User: The target is a bacterial DUF1828 domain-containing protein. What site does this 66-residue minibinder occupy?

Target: MICTQLTSLLGLACHPLDDTGNVVMIETPFCFNDGDAMPVFVEHAGEQVRFFDDGAVFLHFRSRGISLSSATHTRFIKTAAQAHGASFTDNGEVEVWSRTDAASEGFSRYLATLMDLARWEIEHTGISSDAALFVEEVAHCLAAWKRGGNLRRNPSVTGITGRVYTLDFDLDGTMVLAVGSHHSATSSALHKLVDIHSLPANAKLKTLVVLDNRQDEQAARRESMVLNGASPVMDMTVLQERAGMNSTMQ

Starting binder: MRRLPRDVLAVVIEAEPRDDGDDRRYIFFVQVLYETRDGKAVWRTRLLVADTSDLDEARRQVEAAL

Backbone model:
């Protein structure tokens, strides 16, 4: 069984995904810059193995606000894959096929691809500067709203999958997530919130989403309705009012 | 209507139009949280393409494929 071999050799946690044991998920210590894990899925098909991400790369970059809606926008993923003999498929997956007797080389090529993509994100992080500005605005409003409160940054919370998520703030025990109105930001937040709130050990954990409604109120209202299924939501304009930071522009 | 597997804990679905020069399709990013055989919760992701430019019809097609 591939899980037994990998656990004994590498000490990595391995989880069978079906009753046959032909598809497994391996937890790795490797993460993207935001702490998002780089899982390895492995499919054993006769004398071949397939290492694949199950779309995790695609989902990760969407959650960072990078448009992936066209072949031009996804070319960097394909380029990184091709550099290591991997593929970016039409189904949005990064994959490597290898012979079973060369599985370690296939694994290495797959991980090298993911590491190159993590490096690509660092080199192109100018995209994240607008998100960082919004987080800073939320921090200032929270501090003003709850004067004397304990505001900590970047708290870590474990979800039911065992993944560790870094959220934006811990305000007096309430975990705060700053979400732009961009649709991919909502999907990313939902993923984290569902994972976190599904863990019974987190039953008492309180969360708050601060949703940026300043640029498109109608879009933000639609996203708020979806997010409210997983967490209370406060519009940024409401937070600004409570912080006393609104001018005459209301 | 297709039934979700018994070990499914949650489903998150996101849709966006395909920007590849054909406006008759929607791309769906389906994230399924399910319990593995050894009791581990795991996210699986599927990219599904609906053969229509109408979002309500596209959603129905994807739901039928799940």
């Amino acid at each position: 069984m591939i899980c037994t071999q990998l656990t004994s050799l590498l000490g990595l946690a391995c989880h069978p995904l079906d009753d046959t044991g032909n598809v497994v998920m391996i937890e790795t210590p490797f993460c993207f810059n935001d702490g998002d894990a780089m899982p390895v899925f492995v499919e054993h098909a006769g004398e071949q193995v397939r290492f694949f991400d199950d779309g995790a790369v695609f989902l990760h970059f969407r959650s960072r606000g990078i448009s992936l809606s066209s072949a031009t926008h996804t070319r960097f993923i394909k380029t990184a894959a091709q550099a290591h003999g991997a593929s970016f498929t039409d189904n949005g997956e990064v994959e490597v096929w290898s012979r079973t007797d060369a599985a370690s080389e296939g694994f290495s090529r797959y991980l090298a691809t993911l590491m190159d993509l993590a490096r690509w994100e660092i080199e192109h992080t100018g995209i994240s500067s607008d998100a960082a500005l919004f987080v800073e605005e939320v921090a200032h409003c929270l501090a003003a709203w709850k004067r004397g409160g304990n505001l900590r940054r970047n708290p870590s919370v474990t979800g039911i999958t065992g993944r560790v998520y870094t959220l934006d703030f811990d305000l007096d025990g309430t975990m705060v997530l700053a979400v732009g109105s961009h649709h991919s930001a909502t999907s990313s937040a939902l993923h984290k919130l569902v994972d976190i709130h599904s863990l019974p050990a987190n039953a008492k954990l309180k969360t708050l989403v601060v949703l940026d409604n300043r640029q498109d109120e109608q879009a933000a209202r639609r996203e708020s309705m979806v997010l409210n299924g997983a967490s209370p939501v406060m519009d940024m304009t409401v937070l600004q009012e409570r912080a006393g930071m609104n001018s005459t522009m209301q | 209507m297709r039934r979700l597997p018994r070990d499914v804990l949650a489903v998150v679905i996101e849709a966006e139009p395909r920007d590849d020069g054909d406006d008759r399709r929607y791309i769906f990013f389906v994230q399924v949280l399910y319990e593995t055989r050894d009791g581990k919760a795991v996210w699986r992701t599927r990219l599904l393409v609906a053969d229509t430019s109408d979002l309500d019809e596209a959603r129905r097609q994807v739901e039928a494929a799940l």

Reply: The binder's strands lie across a site that includes the target's Leu17, Asp54, Phe58, Leu59 and Arg62, and a helical face carrying Ser187, His191 and Asp195. Every structure and binding outcome here is computed rather than measured. Each trial mutates the binder and is compared with the working design, the best so far.

User: Would the binder be expected to bind better or worse after Glu14His/Asp38Tyr?

Reply: Far worse, by prediction. The binder's Glu14 forms a salt bridge with target Arg62 and a hydrogen bond with Ser187, while its Asp38 hydrogen-bonds to target His15. Removing both carboxylates plausibly disrupts these links, but the variant cannot be placed reliably, so its contacts are unknown.

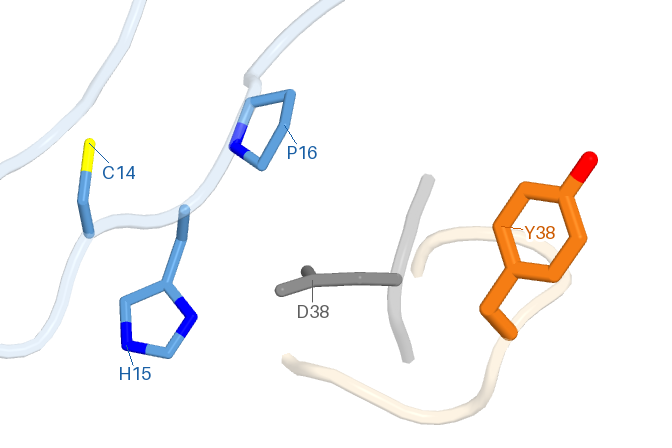
Asp38Tyr overlaid on the earlier pose, with the old side chain gray, the new one orange, and target Cys14, His15 and Pro16 blue. Each close-up shows one of several predicted models, with close polar atoms joined by dashes; the text goes by what most predictions agree on, which may be fewer bonds.

User: Is the predicted effect of Asp19Ala/Leu33Tyr/Asp38Thr on affinity positive, negative, or null?

Reply: Negative. The binder's Asp19 only grazes target Ser69, and its Leu33 brushes target Ile160 and Val194. Tyrosine might crowd that spot, or threonine might miss Asp38's bond to target His15, but the modelled complex is too uncertain to tell.

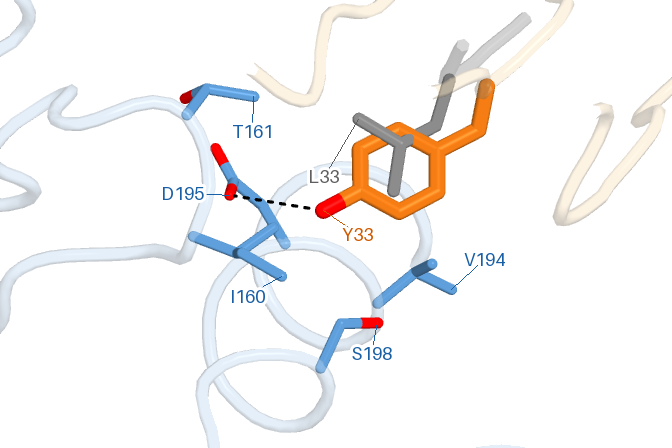
Leu33Tyr near target Ile160, Thr161, Val194 and Ser198.

User: Does Glu16Asp/Gln31Thr/Leu33Phe weaken or strengthen predicted binding?

Reply: It weakens it. The binder's Glu16 pairs with target Arg62, and its Gln31 hydrogen-bonds to target Ser187 and His191. Threonine may be too short for those bonds, and phenylalanine adds bulk at position 33. With no dependable placement, the cause stays open.

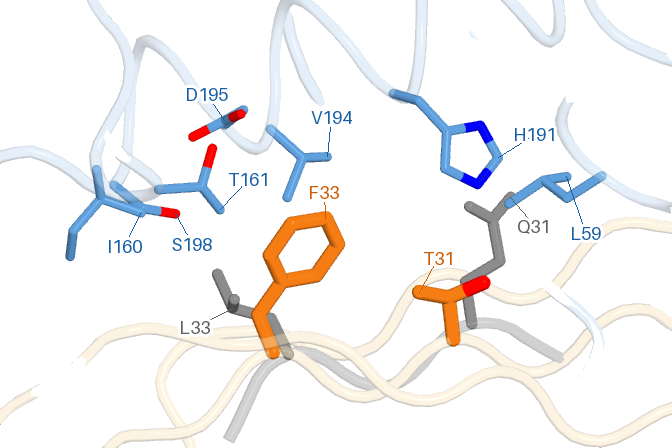
Leu33Phe and Gln31Thr among target Leu59, Ile160, His191 and Val194.

User: Should the binder do better or worse with Arg18Gly/Trp43Tyr?

Reply: Worse, the prediction suggests. The binder's Arg18 hardly reaches the target, but its Trp43 rests against target Val194 and hydrogen-bonds to His191 and Asp195. The new contacts are unresolved, though tyrosine may not reproduce the indole's fit and glycine can loosen a strand.

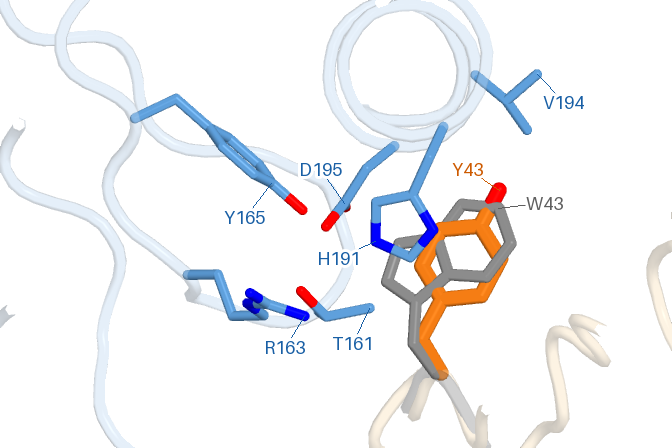
Trp43Tyr beside target His191, Val194 and Asp195.

User: What effect on affinity is expected from Lys40Leu/Arg44Glu?

Reply: A negative one. The binder's Lys40 and Arg44 form salt bridges with target Glu27 and Asp54, respectively. No trustworthy arrangement emerges for the variant, but removing one positive charge and reversing another probably suits those acidic partners poorly.

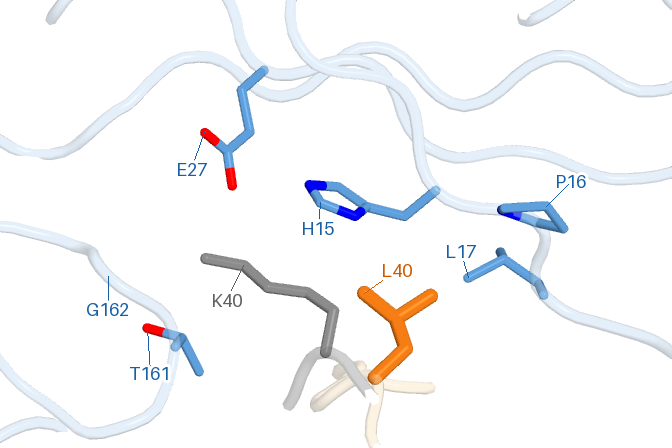
Lys40Leu overlaid on the earlier pose, near target His15, Glu27 and Thr161.

User: Does Ala15Ser/Glu16Thr/Phe29Met weaken or strengthen binding?

Reply: Neither; predicted binding is about steady, and the starting binder remains the working design. Its position 15 skims target His183 either way. Thr16 replaces the salt bridge to target Arg62 with a hydrogen bond, while Met29 keeps target Phe58 and trades Arg62 for Leu59. These look like roughly even exchanges.

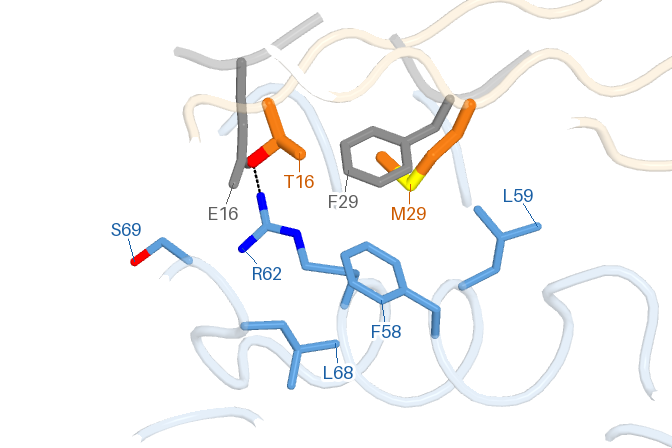
Phe29Met and Glu16Thr by target Phe58, Leu59 and Arg62.

User: Would binding be better or worse after Glu16Asp/Arg18Val?

Reply: Neither, it is predicted to be similar, so the pair is not kept. The binder's Asp16 preserves the salt bridge to target Arg62 and adds a hydrogen bond to His183, suggesting that a shorter acid suffices. Val18, like the arginine, only brushes target Ser69.

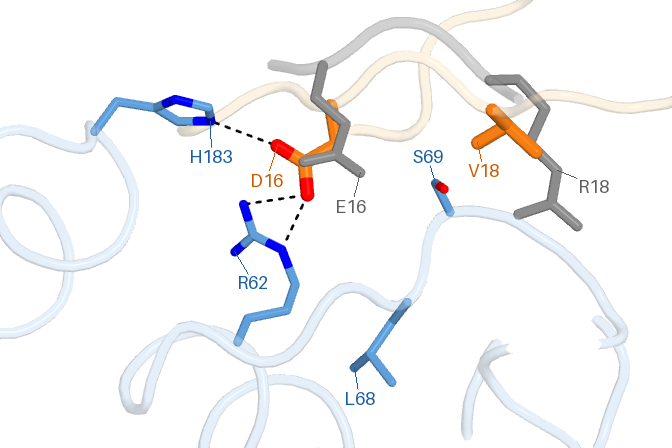
Glu16Asp and Arg18Val with target Arg62, Ser69 and His183.

User: Is the computed effect of Arg18Tyr/Leu47Ile positive, negative, or null?

Reply: Positive, and both mutations enter the working design. Where arginine makes little contact, Tyr18 lies against target Ser69 and Ser70 and hydrogen-bonds to Ala71's backbone. Binder position 47 shifts from target Asn91 to Phe58, which the binder's Ile27 now also meets. Loop contact and nonpolar packing may both help, although binder Gln31 loses its bond to target Ser187.

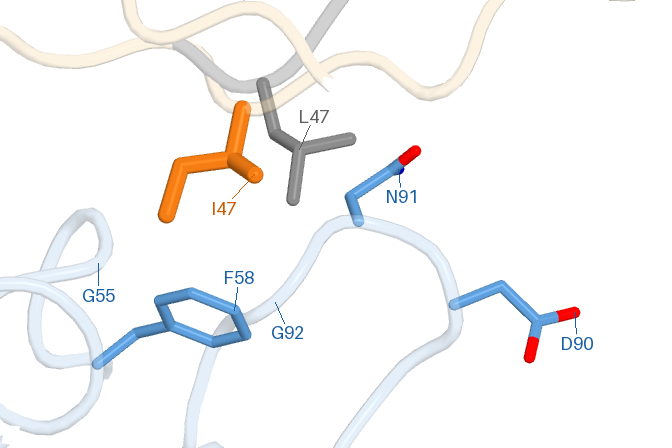
Leu47Ile near target Phe58, Asn91 and Gly92.

User: Does Glu16Ile/Tyr34Leu weaken or strengthen modelled binding?

Reply: It weakens it. Ile16 touches target Arg62 but cannot form glutamate's salt bridge. Leu34 loses tyrosine's hydrogen bond to the backbone of target Leu17 and finds no lasting replacement. The binder's Ile27 also leaves target Phe58, so several losses could contribute.

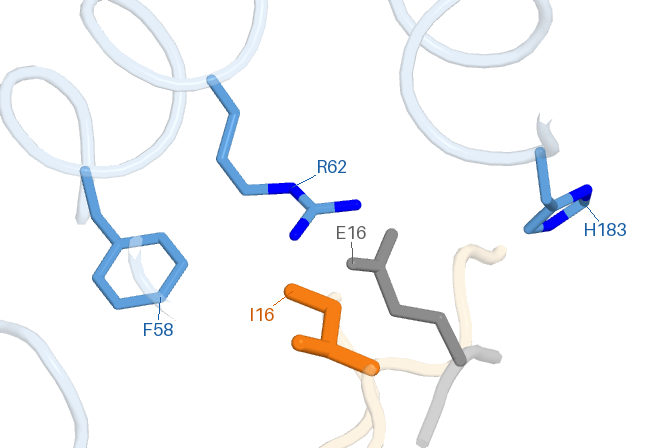
Glu16Ile beside target Phe58, Arg62 and His183.

User: Would the binder fare better or worse with Phe29Gly/Lys40Tyr/Ile47Leu?

Reply: About the same, by prediction, so the working design stands. Gly29 gives up most of the ring's packing against target Phe58, Leu59 and Arg62. Tyr40 meets target Pro16 in place of lysine's links to His15, Glu27 and Thr161, and binder Glu16 loses its salt bridge. Possibly compensating, Leu47 reaches target Leu59 and Gly92 as well as Phe58, and binder Glu14 gains a hydrogen bond to target Ser184.

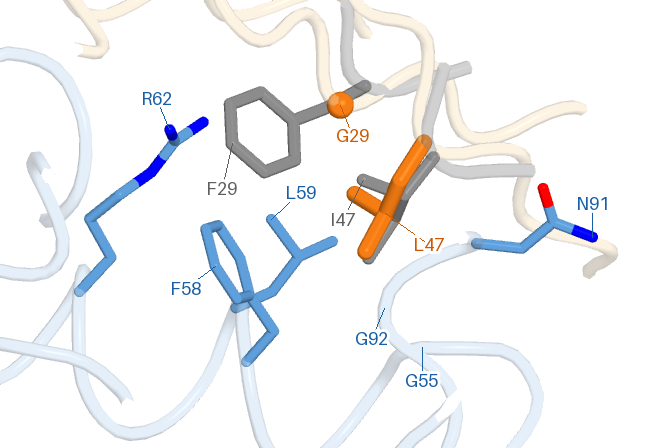
Ile47Leu and Phe29Gly around target Phe58, Leu59, Arg62 and Gly92.

User: Is Asp19Arg/Arg37Pro positive, negative, or null for predicted affinity?

Reply: Positive, and both are carried forward. Binder position 19 keeps a backbone hydrogen bond with target Ser69. Pro37 gives up arginine's salt bridge to the target's Asp19 but settles against its Leu17, Asp18 and Asp19. Proline may stiffen the binder's loop in a suitable shape, though this trial cannot separate the mutations.

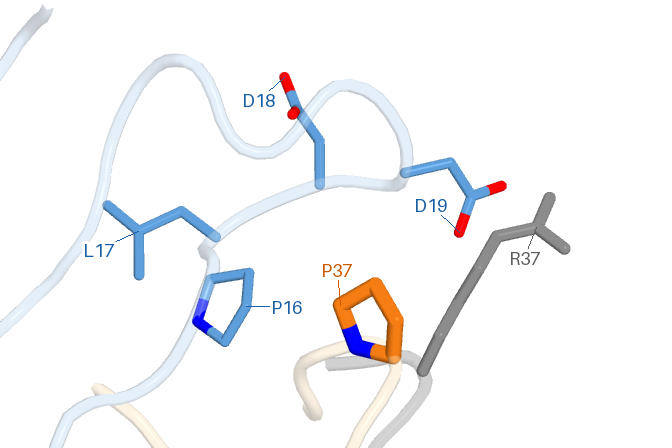
Arg37Pro alongside target Pro16, Leu17, Asp18 and Asp19.

User: Is Phe29Met/Trp43Asn/Ile47His expected to weaken or strengthen binding?

Reply: To weaken it greatly. The binder's Phe29 and Ile47 both cover target Phe58, and its Trp43 engages target His191, Val194 and Asp195. The variant's position is uncertain, but asparagine lacks tryptophan's broad surface and histidine is more polar than isoleucine, so two patches may suffer together.

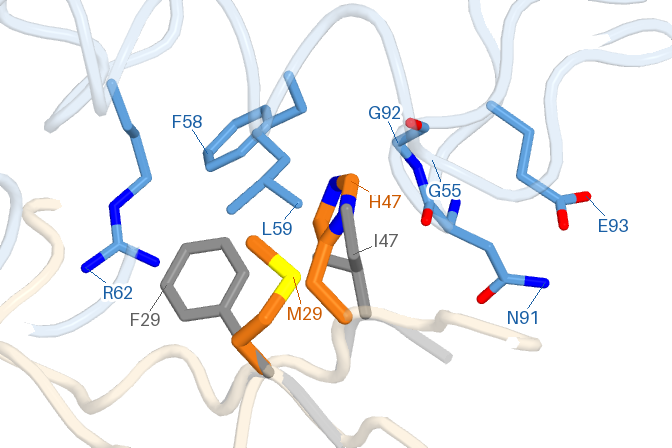
Ile47His and Phe29Met near target Phe58, Leu59, Arg62 and Asn91.

User: Would it bind better or worse after Gln31Ala/Thr36Asn?

Reply: Far worse, according to the prediction. Ala31 loses glutamine's packing against target Leu59 and its hydrogen bond to His191. Asn36 exchanges threonine's contact with target Leu17 for a hydrogen bond to Pro16's backbone. The salt bridge from binder Lys40 to target Glu27 also disappears, so the damage seems to spread.

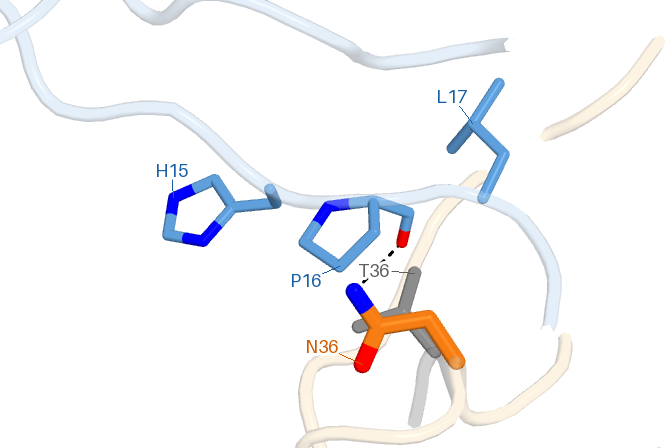
Thr36Asn next to target His15, Pro16 and Leu17.

User: Is the modelled effect of Glu16Asp/Arg24Glu/Tyr34Phe positive, negative, or null?

Reply: Positive, and all three join the working design. Asp16 keeps the salt bridge to target Arg62 but drops glutamate's contacts with His183. Phe34 packs against target Leu17 instead of bonding to its backbone, a reasonable match for a nonpolar ring. Binder position 24 has no persistent contact before or after. The contacts do not clearly explain the gain.

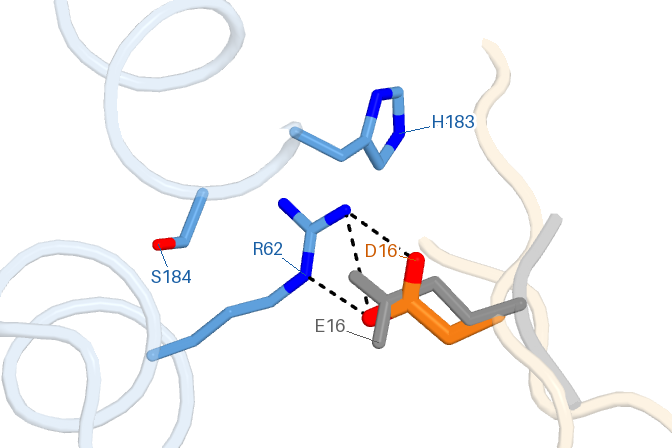
Glu16Asp with target Arg62, His183 and Ser184.

User: Does Glu14Asp/Ile27Gln/Thr45Asn weaken or strengthen computed binding?

Reply: It weakens it. The mutated positions keep their target partners: Arg62 and Ser187 for Asp14, Phe58 for Gln27, and Asp54 and Leu59 for Asn45. However, the binder's Tyr18 and Arg19 lose their hydrogen bonds to target Ala71 and Ser69, which may account for the decline.

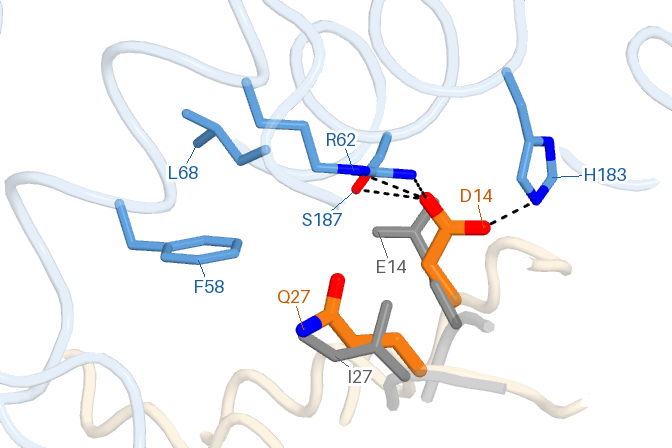
Glu14Asp and Ile27Gln among target Phe58, Arg62, His183 and Ser187.

User: Would Arg25Gly/Phe29Val make predicted binding better or worse?

Reply: Far worse. Val29 retains target Arg62 but loses the ring's contacts with Phe58 and Leu59, and the bonds to target Ser69 and Ala71 vanish again. Binder position 25 makes no lasting contact either way, yet glycine could destabilize its strand. Since Gly29 is tolerated in another combination, lost bulk alone is an incomplete explanation.

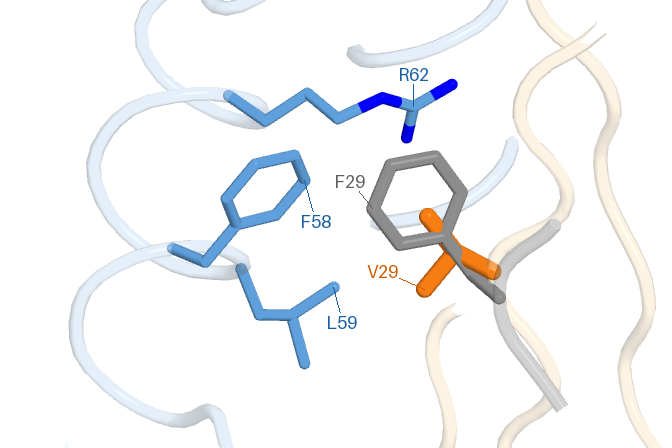
Phe29Val facing target Phe58, Leu59 and Arg62.

User: Is the expected effect of Arg6Lys/Glu14Asp/Thr45Asn positive, negative, or null?

Reply: Essentially null, so the working design is unchanged. Binder position 6 stays out of steady contact. Asp14 keeps the salt bridge to target Arg62 but loses the hydrogen bond to Ser187, while Asn45 adds one to the backbone of target Asp54. This pair's tolerance here suggests that Ile27Gln, a polar group against target Phe58, drives the earlier decline.

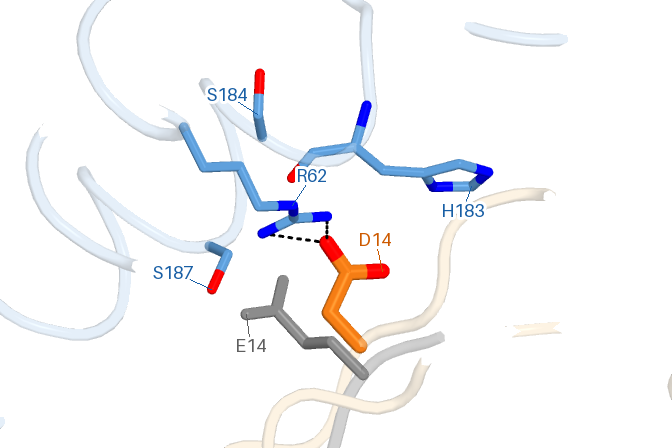
Glu14Asp near target Arg62, His183, Ser184 and Ser187.

User: Which design comes out best overall?

Reply: The one carrying Glu16Asp/Arg18Tyr/Asp19Arg/Arg24Glu/Tyr34Phe/Arg37Pro/Leu47Ile. It is predicted to bind far better than the start, with a confidently modelled interface.

Final binder: MRRLPRDVLAVVIEADPYRDGDDERYIFFVQVLFETPDGKAVWRTRILVADTSDLDEARRQVEAAL

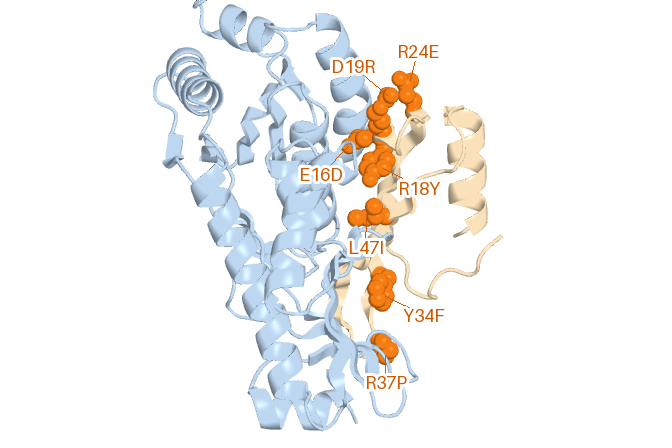
The final complex, with the target pale blue, the binder pale orange and the side chains that differ from the start as orange spheres.

User: What does this target want from a binder?

Reply: The predictions favor acids at binder positions 14 and 16, facing target Arg62, and Arg44 opposite target Asp54. They also favor keeping Gln31 and Trp43, which combine packing with hydrogen bonds to target His191. The binder's Lys40 pairs with target Glu27, although tyrosine is tolerated in one combination.

Around target Phe58, they favor nonpolar side chains such as Ile27, Phe29 and Ile47, with some latitude at 29 and 47. The binder's Tyr18 and the backbone of its residue 19 hold the target from Ser69 to Ala71, while its Phe34, Thr36 and Pro37 cover target Leu17.

Because the mutations come in groups, these individual roles are inferences. With that caution, the predictions argue against shrinking Gln31 or Trp43, reversing Arg44's charge, putting aromatic rings at 33 or glycine at 18 or 25, and placing polar side chains against target Phe58.